Interviewer: What surface of the target does this binder cover?

Designer: The target is a bacterial toxin, and the 91-residue minibinder lies along one of its strands, reaching the neighboring loops and the helix near its C-terminus. All the structures and binding outcomes here are computed, not measured.

Interviewer: The target sequence is: MEFEWDPVKSAANYKKHGVSFTEALELFGDPERIEVVLSYQEERRFAVVGMVRGKHWTAIITYREGRTRIISVRRSHPKEERAYDENL

The starting binder is: MILKEMRRGSLKLQLVQDGEELSIQVFLVDDQGRESEVRTAFHPASKLPEAERLMESLFEKFARIIREAGAPNALEEFAILIFGPDYKKLQ

Co-folded model of the target and the binder:
Amino acid sequence: MEFEWDPVKSAANYKKHGVSFTEALELFGDPERIEVVLSYQEERRFAVVGMVRGKHWTAIITYREGRTRIISVRRSHPKEERAYDENL
Amino acid sequence: MILKEMRRGSLKLQLVQDGEELSIQVFLVDDQGRESEVRTAFHPASKLPEAERLMESLFEKFARIIREAGAPNALEEFAILIFGPDYKKLQ
């Protein structure tokens, strides 16, 4: 799996949410992560819920030309945690 | 590699193996015959029985959503179930 992102957004994400996109790569190594489509439009966006260092995180991504583009990453909200914990 | 497929009307789910990882892919067919594909859950290949049970559970959940809201709305309704009515703000 190959990743891309805007480095300015990664730095801003760290300041706002306490995680850089580099640190968030661990989320995509979680074999029990869930991925849910958020939009049908021409560039589909997905929410991915997974574990980083024992906590639930939610990433917003797109897929572009064989690469996974990370848009943002934040702590999961309670419903998202339950969806992960209960396997949807 | 597709390990298993379940179908009913506009709903199709596939259990797909990609190396050491399993995923459940959901396809919804619109009124023009177009399929929308979503990967909704991942499991290690060593947990195949668990992934199959999840696939069956998801199939029934999507079938209920389709009966209640229609196939064109089913993925949106699923996103609302997980992320709430403000799920579009995640974009």

Each design makes one swap in the template, meaning the best binder so far. What is Thr40 to Ala likely to do to binding?

Designer: Likely diminish it greatly. Thr40, on the binder's fourth strand, only grazes target Ile34, Glu35 and Leu88, yet with alanine no reliable bound arrangement emerges. Threonine's branched side chain favors strand structure, so it may help hold this segment in shape.

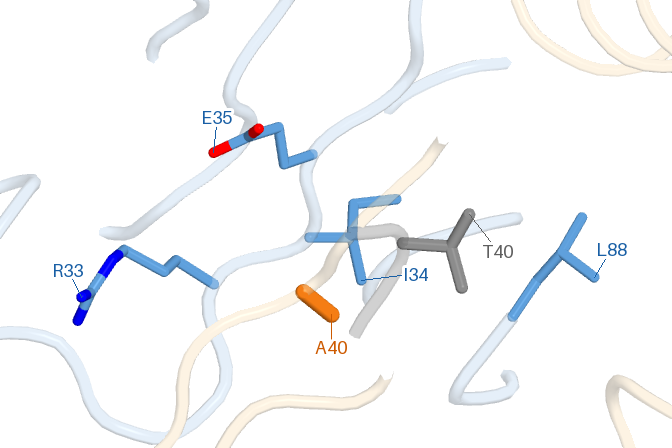
Thr40 to Ala is shown with the old side chain gray, the new one orange, and target Arg33, Ile34, Glu35 and Leu88 blue. Throughout, dashed lines are the polar contacts of just the one model drawn; the discussion ignores those that don't recur across predictions.

Interviewer: What's your verdict on Phe42 to Asp: a help, a hindrance or neither?

Designer: A major hindrance, as predicted. Phe42, on the same strand, pairs its backbone with target Arg33 and rests against that residue. With aspartate, the binder has no dependable placement. A negative charge might seem to suit arginine, but it apparently cannot replace the ring's broad surface.

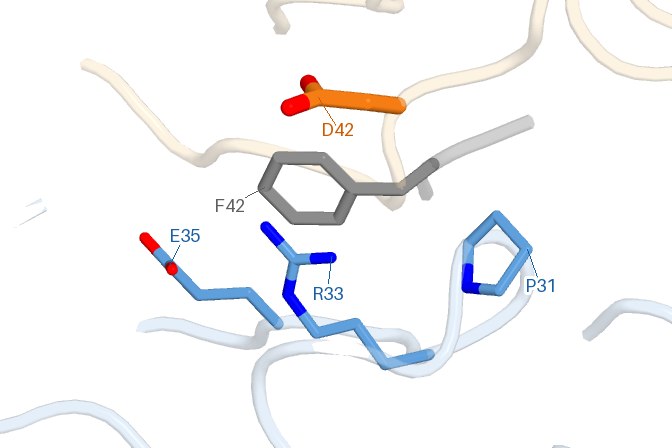
Phe42 to Asp is overlaid on the template's pose, beside target Pro31, Arg33 and Glu35.

Interviewer: Will Phe42 to Tyr let the binder engage the target more strongly?

Designer: Yes, more strongly in the prediction. Tyrosine keeps both contacts with target Arg33, consistent with a ring suiting this spot. Binder Val38 trades packing for a backbone hydrogen bond with target Val37. Binder Arg39 loses its salt bridge to target Glu35 and bonds to the backbone of target Leu88, which binder Lys61 releases. Which shift matters is unclear, but Tyr42 joins the template.

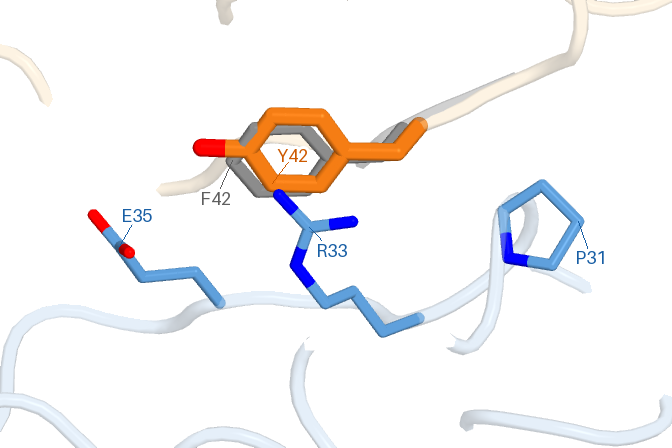
Phe42 to Tyr is shown with target Pro31, Arg33 and Glu35.

Interviewer: Is Tyr87 to Gln predicted to improve on the template?

Designer: No, it's a large step backward. Tyr87 sits in a binder loop and just brushes target Leu38, but the glutamine design finds no convincing fit. That light contact doesn't explain so large a loss.

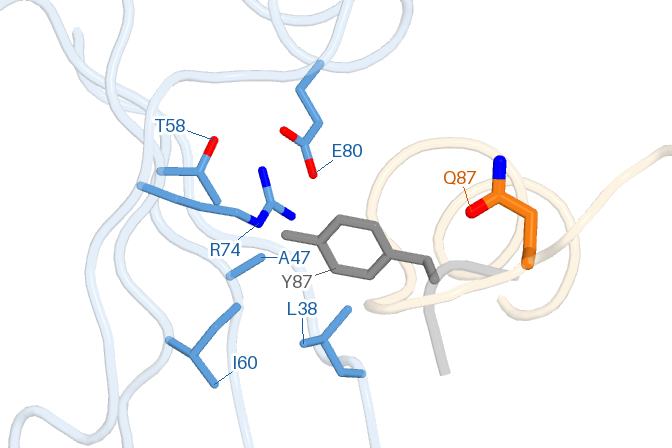
Tyr87 to Gln is overlaid on the template's pose, among target Leu38, Ala47, Thr58, Ile60, Arg74 and Glu80.

Interviewer: Should I worry about Gln91 to Leu, or not?

Designer: No, it seems to leave predicted binding alone. The binder's terminal glutamine already lies against target Leu38. Leucine keeps that contact, adds target Ser39 and makes a backbone hydrogen bond to target Arg45, while binder Leu90 also settles on target Leu38. These additions bring no clear benefit, so Gln91 stays.

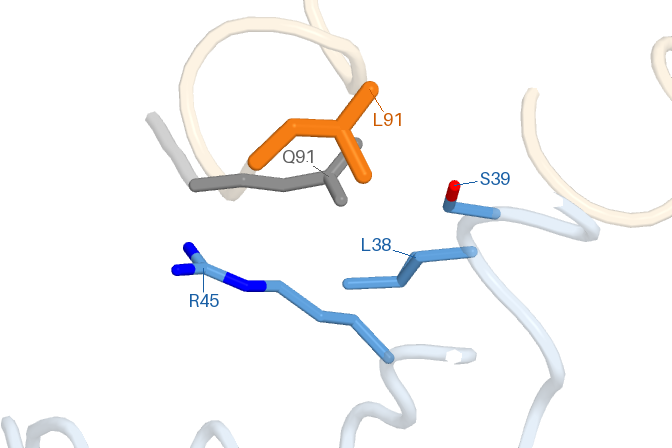
Gln91 to Leu is shown with target Leu38, Ser39 and Arg45.

Interviewer: Where does Val38 to Ile land relative to the template?

Designer: Below it in predicted binding. Either residue on the fourth strand pairs its backbone with target Val37, and the design even adds packing from binder Ile82 and Leu90 onto target Leu88 and Leu38, respectively. The contacts don't account for the drop.

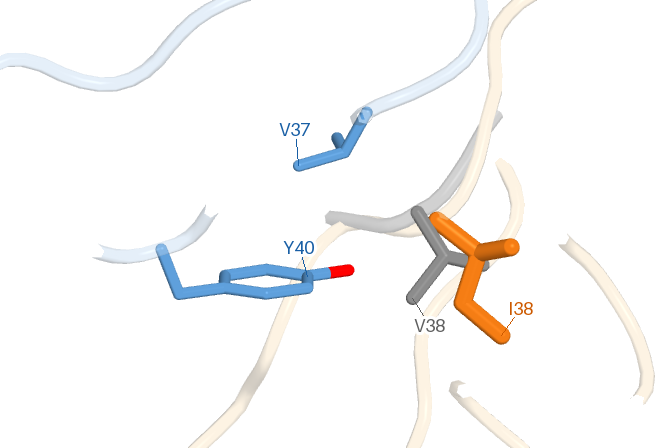
Val38 to Ile is shown with target Val37 and Tyr40.

Interviewer: What is Glu21 to Gln likely to do to binding?

Designer: Likely weaken it sharply. Glu21, on the binder's third strand, forms a salt bridge with target Arg33. Glutamine is similar in size but neutral, and hardly meets the arginine, which suggests that the charge matters. New contacts from binder Leu90 to target Leu38 and Ile60 don't compensate.

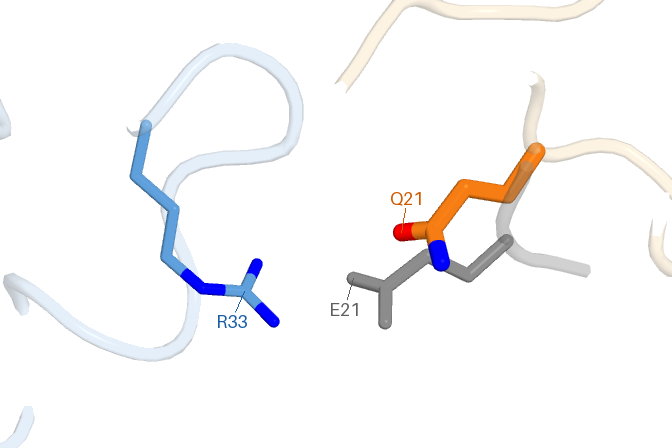
Glu21 to Gln is shown with target Arg33.

Interviewer: Is Leu54 to Arg a help, a hindrance or neither?

Designer: Neither, really, by the prediction. Leu54, in the binder's first helix, leans on target Asn87. Arginine does too and adds a hydrogen bond, perhaps worth little where water can supply the same bond. The template keeps leucine.

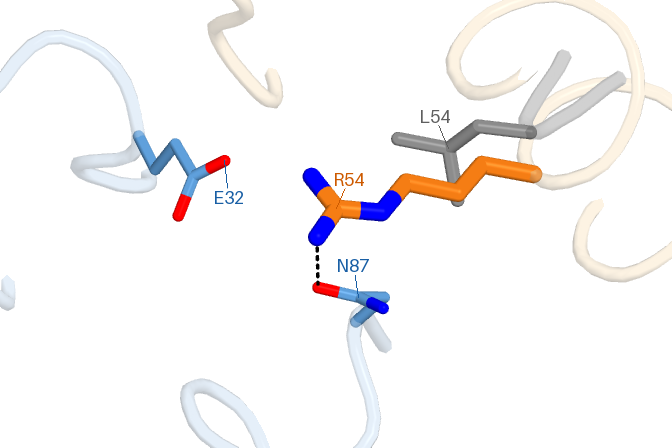
Leu54 to Arg is shown with target Glu32 and Asn87.

Interviewer: With Tyr42 now present, will Thr40 to Ala let the binder engage more strongly?

Designer: No, it's predicted to engage far less strongly. Here both threonine and alanine make a backbone hydrogen bond with target Glu35, so the contacts leave the loss unexplained. Poor results in both backgrounds fit the idea that threonine supports the strand.

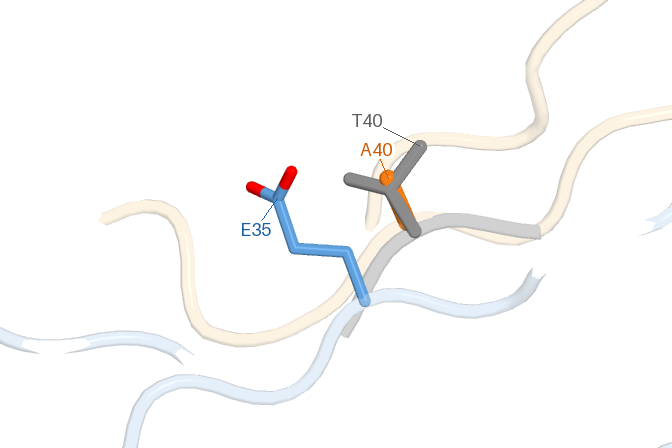
Thr40 to Ala is shown with target Glu35.

Interviewer: Is the Glu21 to Leu design predicted to be an improvement?

Designer: No, a big step backward. Leucine cannot form the salt bridge to target Arg33, and the binder's placement becomes uncertain. Polar and hydrophobic replacements both fare badly, which again points to the negative charge.

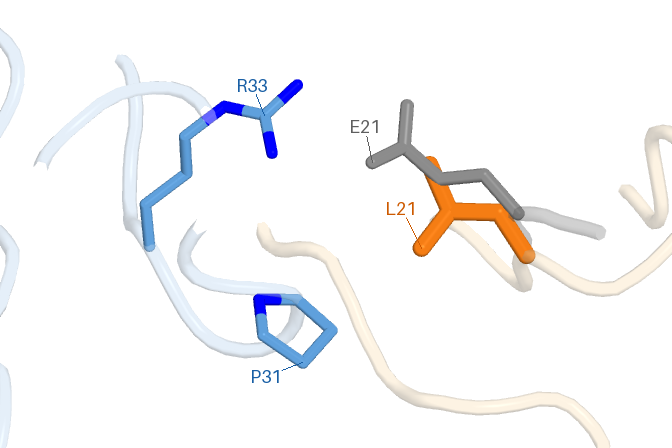
Glu21 to Leu is shown with target Pro31 and Arg33.

Interviewer: Is Leu90 to Tyr anything to worry about?

Designer: No, predicted binding holds about level. In this template Leu90, in the binder's tail, only skims target His77. The larger tyrosine lies against both His77 and Arg74 of the target without a clear gain, so it isn't kept.

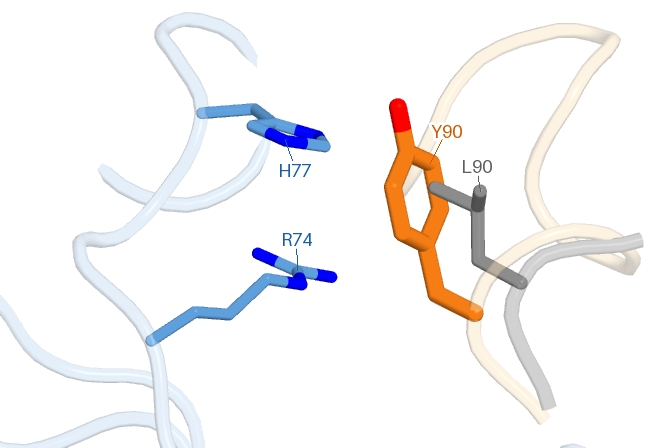
Leu90 to Tyr is shown with target Arg74 and His77.

Interviewer: Where does Glu37 to Tyr land relative to the template?

Designer: Far above it in predicted binding. Glu37, on the fourth strand, puts a negative charge close to target Glu35. Tyrosine instead hydrogen-bonds to that glutamate and packs against it and target Val37 and Phe46, while the backbone hydrogen bond moves from target Arg44 to Tyr40. Relief of repulsion and added packing probably both contribute. Tyr37 enters the template.

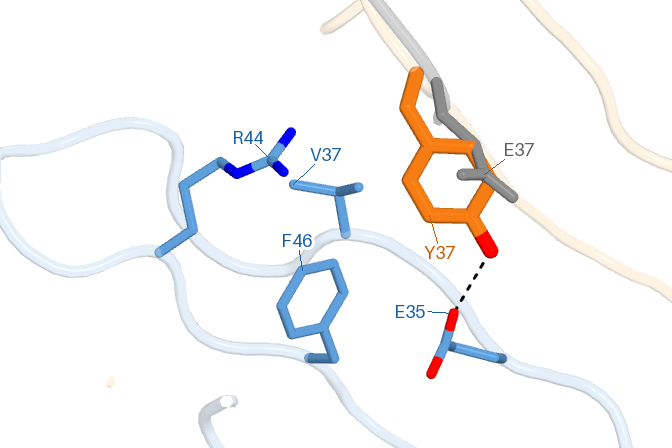
Glu37 to Tyr is shown with target Glu35, Val37, Arg44 and Phe46.

Interviewer: What is Arg39 to Glu likely to do?

Designer: Likely diminish binding severely. Arg39, also on the fourth strand, lies against target Val36 and Leu88 and hydrogen-bonds to the latter's backbone. With glutamate, no trustworthy complex emerges. A shorter, acidic side chain cannot donate that bond and probably suits these hydrophobic neighbors poorly.

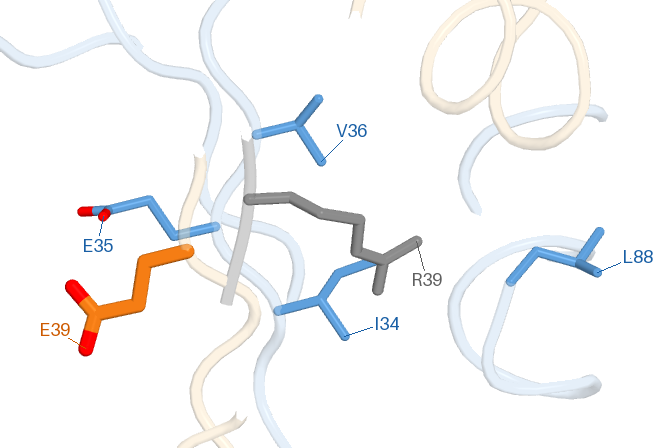
Arg39 to Glu is overlaid on the template's pose, near target Ile34, Glu35, Val36 and Leu88.

Interviewer: And your verdict on Leu90 to Tyr, now alongside Tyr37?

Designer: Neither a help nor a hindrance to predicted binding. Leu90 now rests on target Leu38, whereas tyrosine contacts target His77 and hydrogen-bonds to it. The tail may have several comparable resting places. Leucine stays.

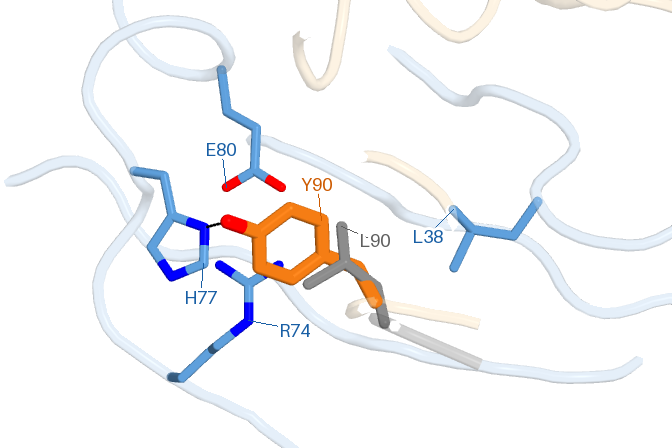
Leu90 to Tyr is shown with target Leu38, Arg74, His77 and Glu80.

Interviewer: Will Ile82 to Leu make the binder engage more strongly?

Designer: No, it's expected to engage about as strongly. Ile82, in the binder's second helix, touches target Val36 and Ala83 and shares a backbone hydrogen bond with target Glu80. Leucine sits against target Val36 and Leu88. That looks like an even trade, and the template is unchanged.

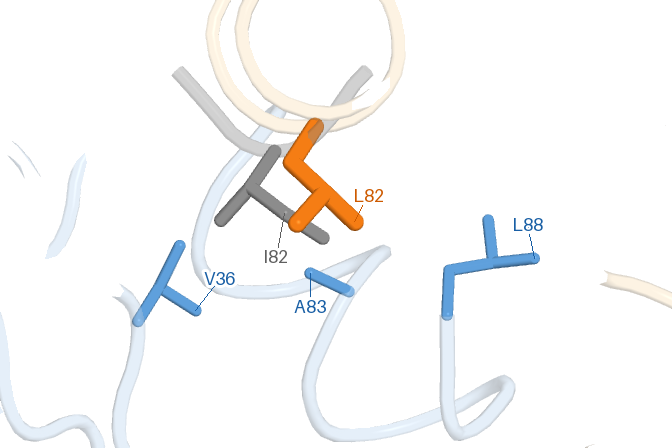
Ile82 to Leu is shown with target Val36, Ala83 and Leu88.

Interviewer: Is Ala79 to Leu predicted to improve on the template?

Designer: Yes, it's an improvement. Ala79, in the same helix, has no consistent target contact, while leucine lightly reaches target Val36, Val37 and Leu38. Binder Phe78 gains packing on target Val36 and Leu88, and binder Ser36 on target Tyr40, though binder Tyr37, Arg39 and Ile82 each lose a packing contact. Leucine may seat the helix better on this hydrophobic patch, and it is carried forward.

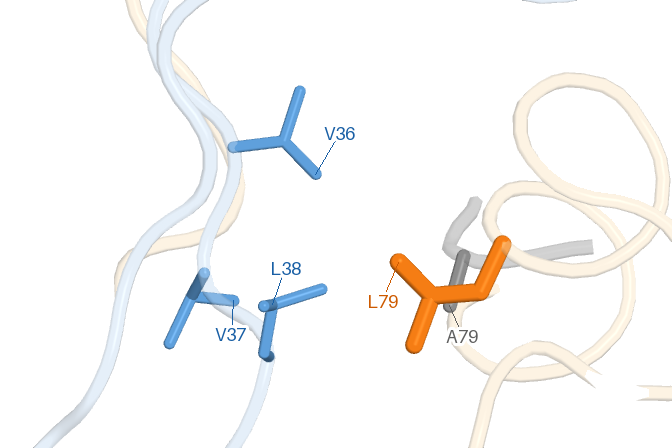
Ala79 to Leu is shown with target Val36, Val37 and Leu38.

Interviewer: Should I worry about Arg39 to Met, or not?

Designer: No, it's predicted to enhance binding. Arg39 now lies against target Ile34 and Val36 and bonds to the backbone of target Leu88. Methionine gives up that bond but packs against all three, and binder Lys61 takes over the bonding. Binder Ile82 also reaches target Leu88, and binder Gln91 gains a backbone hydrogen bond to target Ser72. Given glutamate's result, arginine's long nonpolar stem may be its useful part, which methionine supplies without a charge. Met39 is kept.

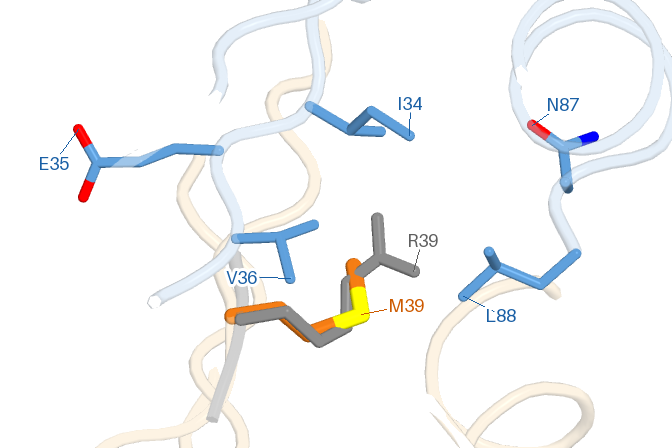
Arg39 to Met is shown with target Ile34, Glu35, Val36, Asn87 and Leu88.

Interviewer: Which design is best overall?

Designer: The one combining Phe42 to Tyr, Glu37 to Tyr, Ala79 to Leu and Arg39 to Met. Its predicted binding is far better than the starting binder's, and its interface is modelled with confidence.

Its sequence is: MILKEMRRGSLKLQLVQDGEELSIQVFLVDDQGRESYVMTAYHPASKLPEAERLMESLFEKFARIIREAGAPNALEEFLILIFGPDYKKLQ

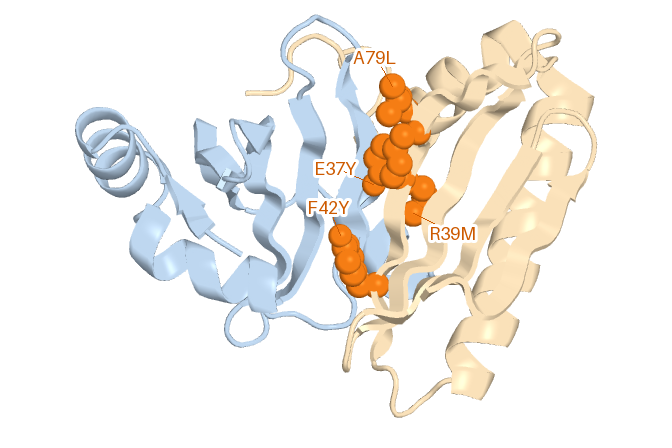
The whole final complex is shown with the target pale blue, the binder pale orange and the side chains that differ from the start as orange spheres.

Interviewer: So what does this target want from a binder?

Designer: The predictions favor a strand that pairs its backbone with the target from Pro31 to Val37. On that binder strand they favor tyrosine at 37 beside target Glu35, valine over isoleucine at 38, threonine over alanine at 40, and a ring at 42, preferably tyrosine, against target Arg33. They also favor a negative charge at binder position 21 to meet that arginine.

Target Ile34, Val36, Leu38 and Leu88 form a hydrophobic patch, which the modelled binder covers with Met39, Leu58, Phe78, Ile82 and Phe83, with Leu79 close by. Binder Tyr87 appears worth keeping despite its light contact, while the swaps tried at 54, 82, 90 and 91 matter little. The predictions argue against acidic side chains at binder positions 37, 39 and 42, and against losing the one at 21.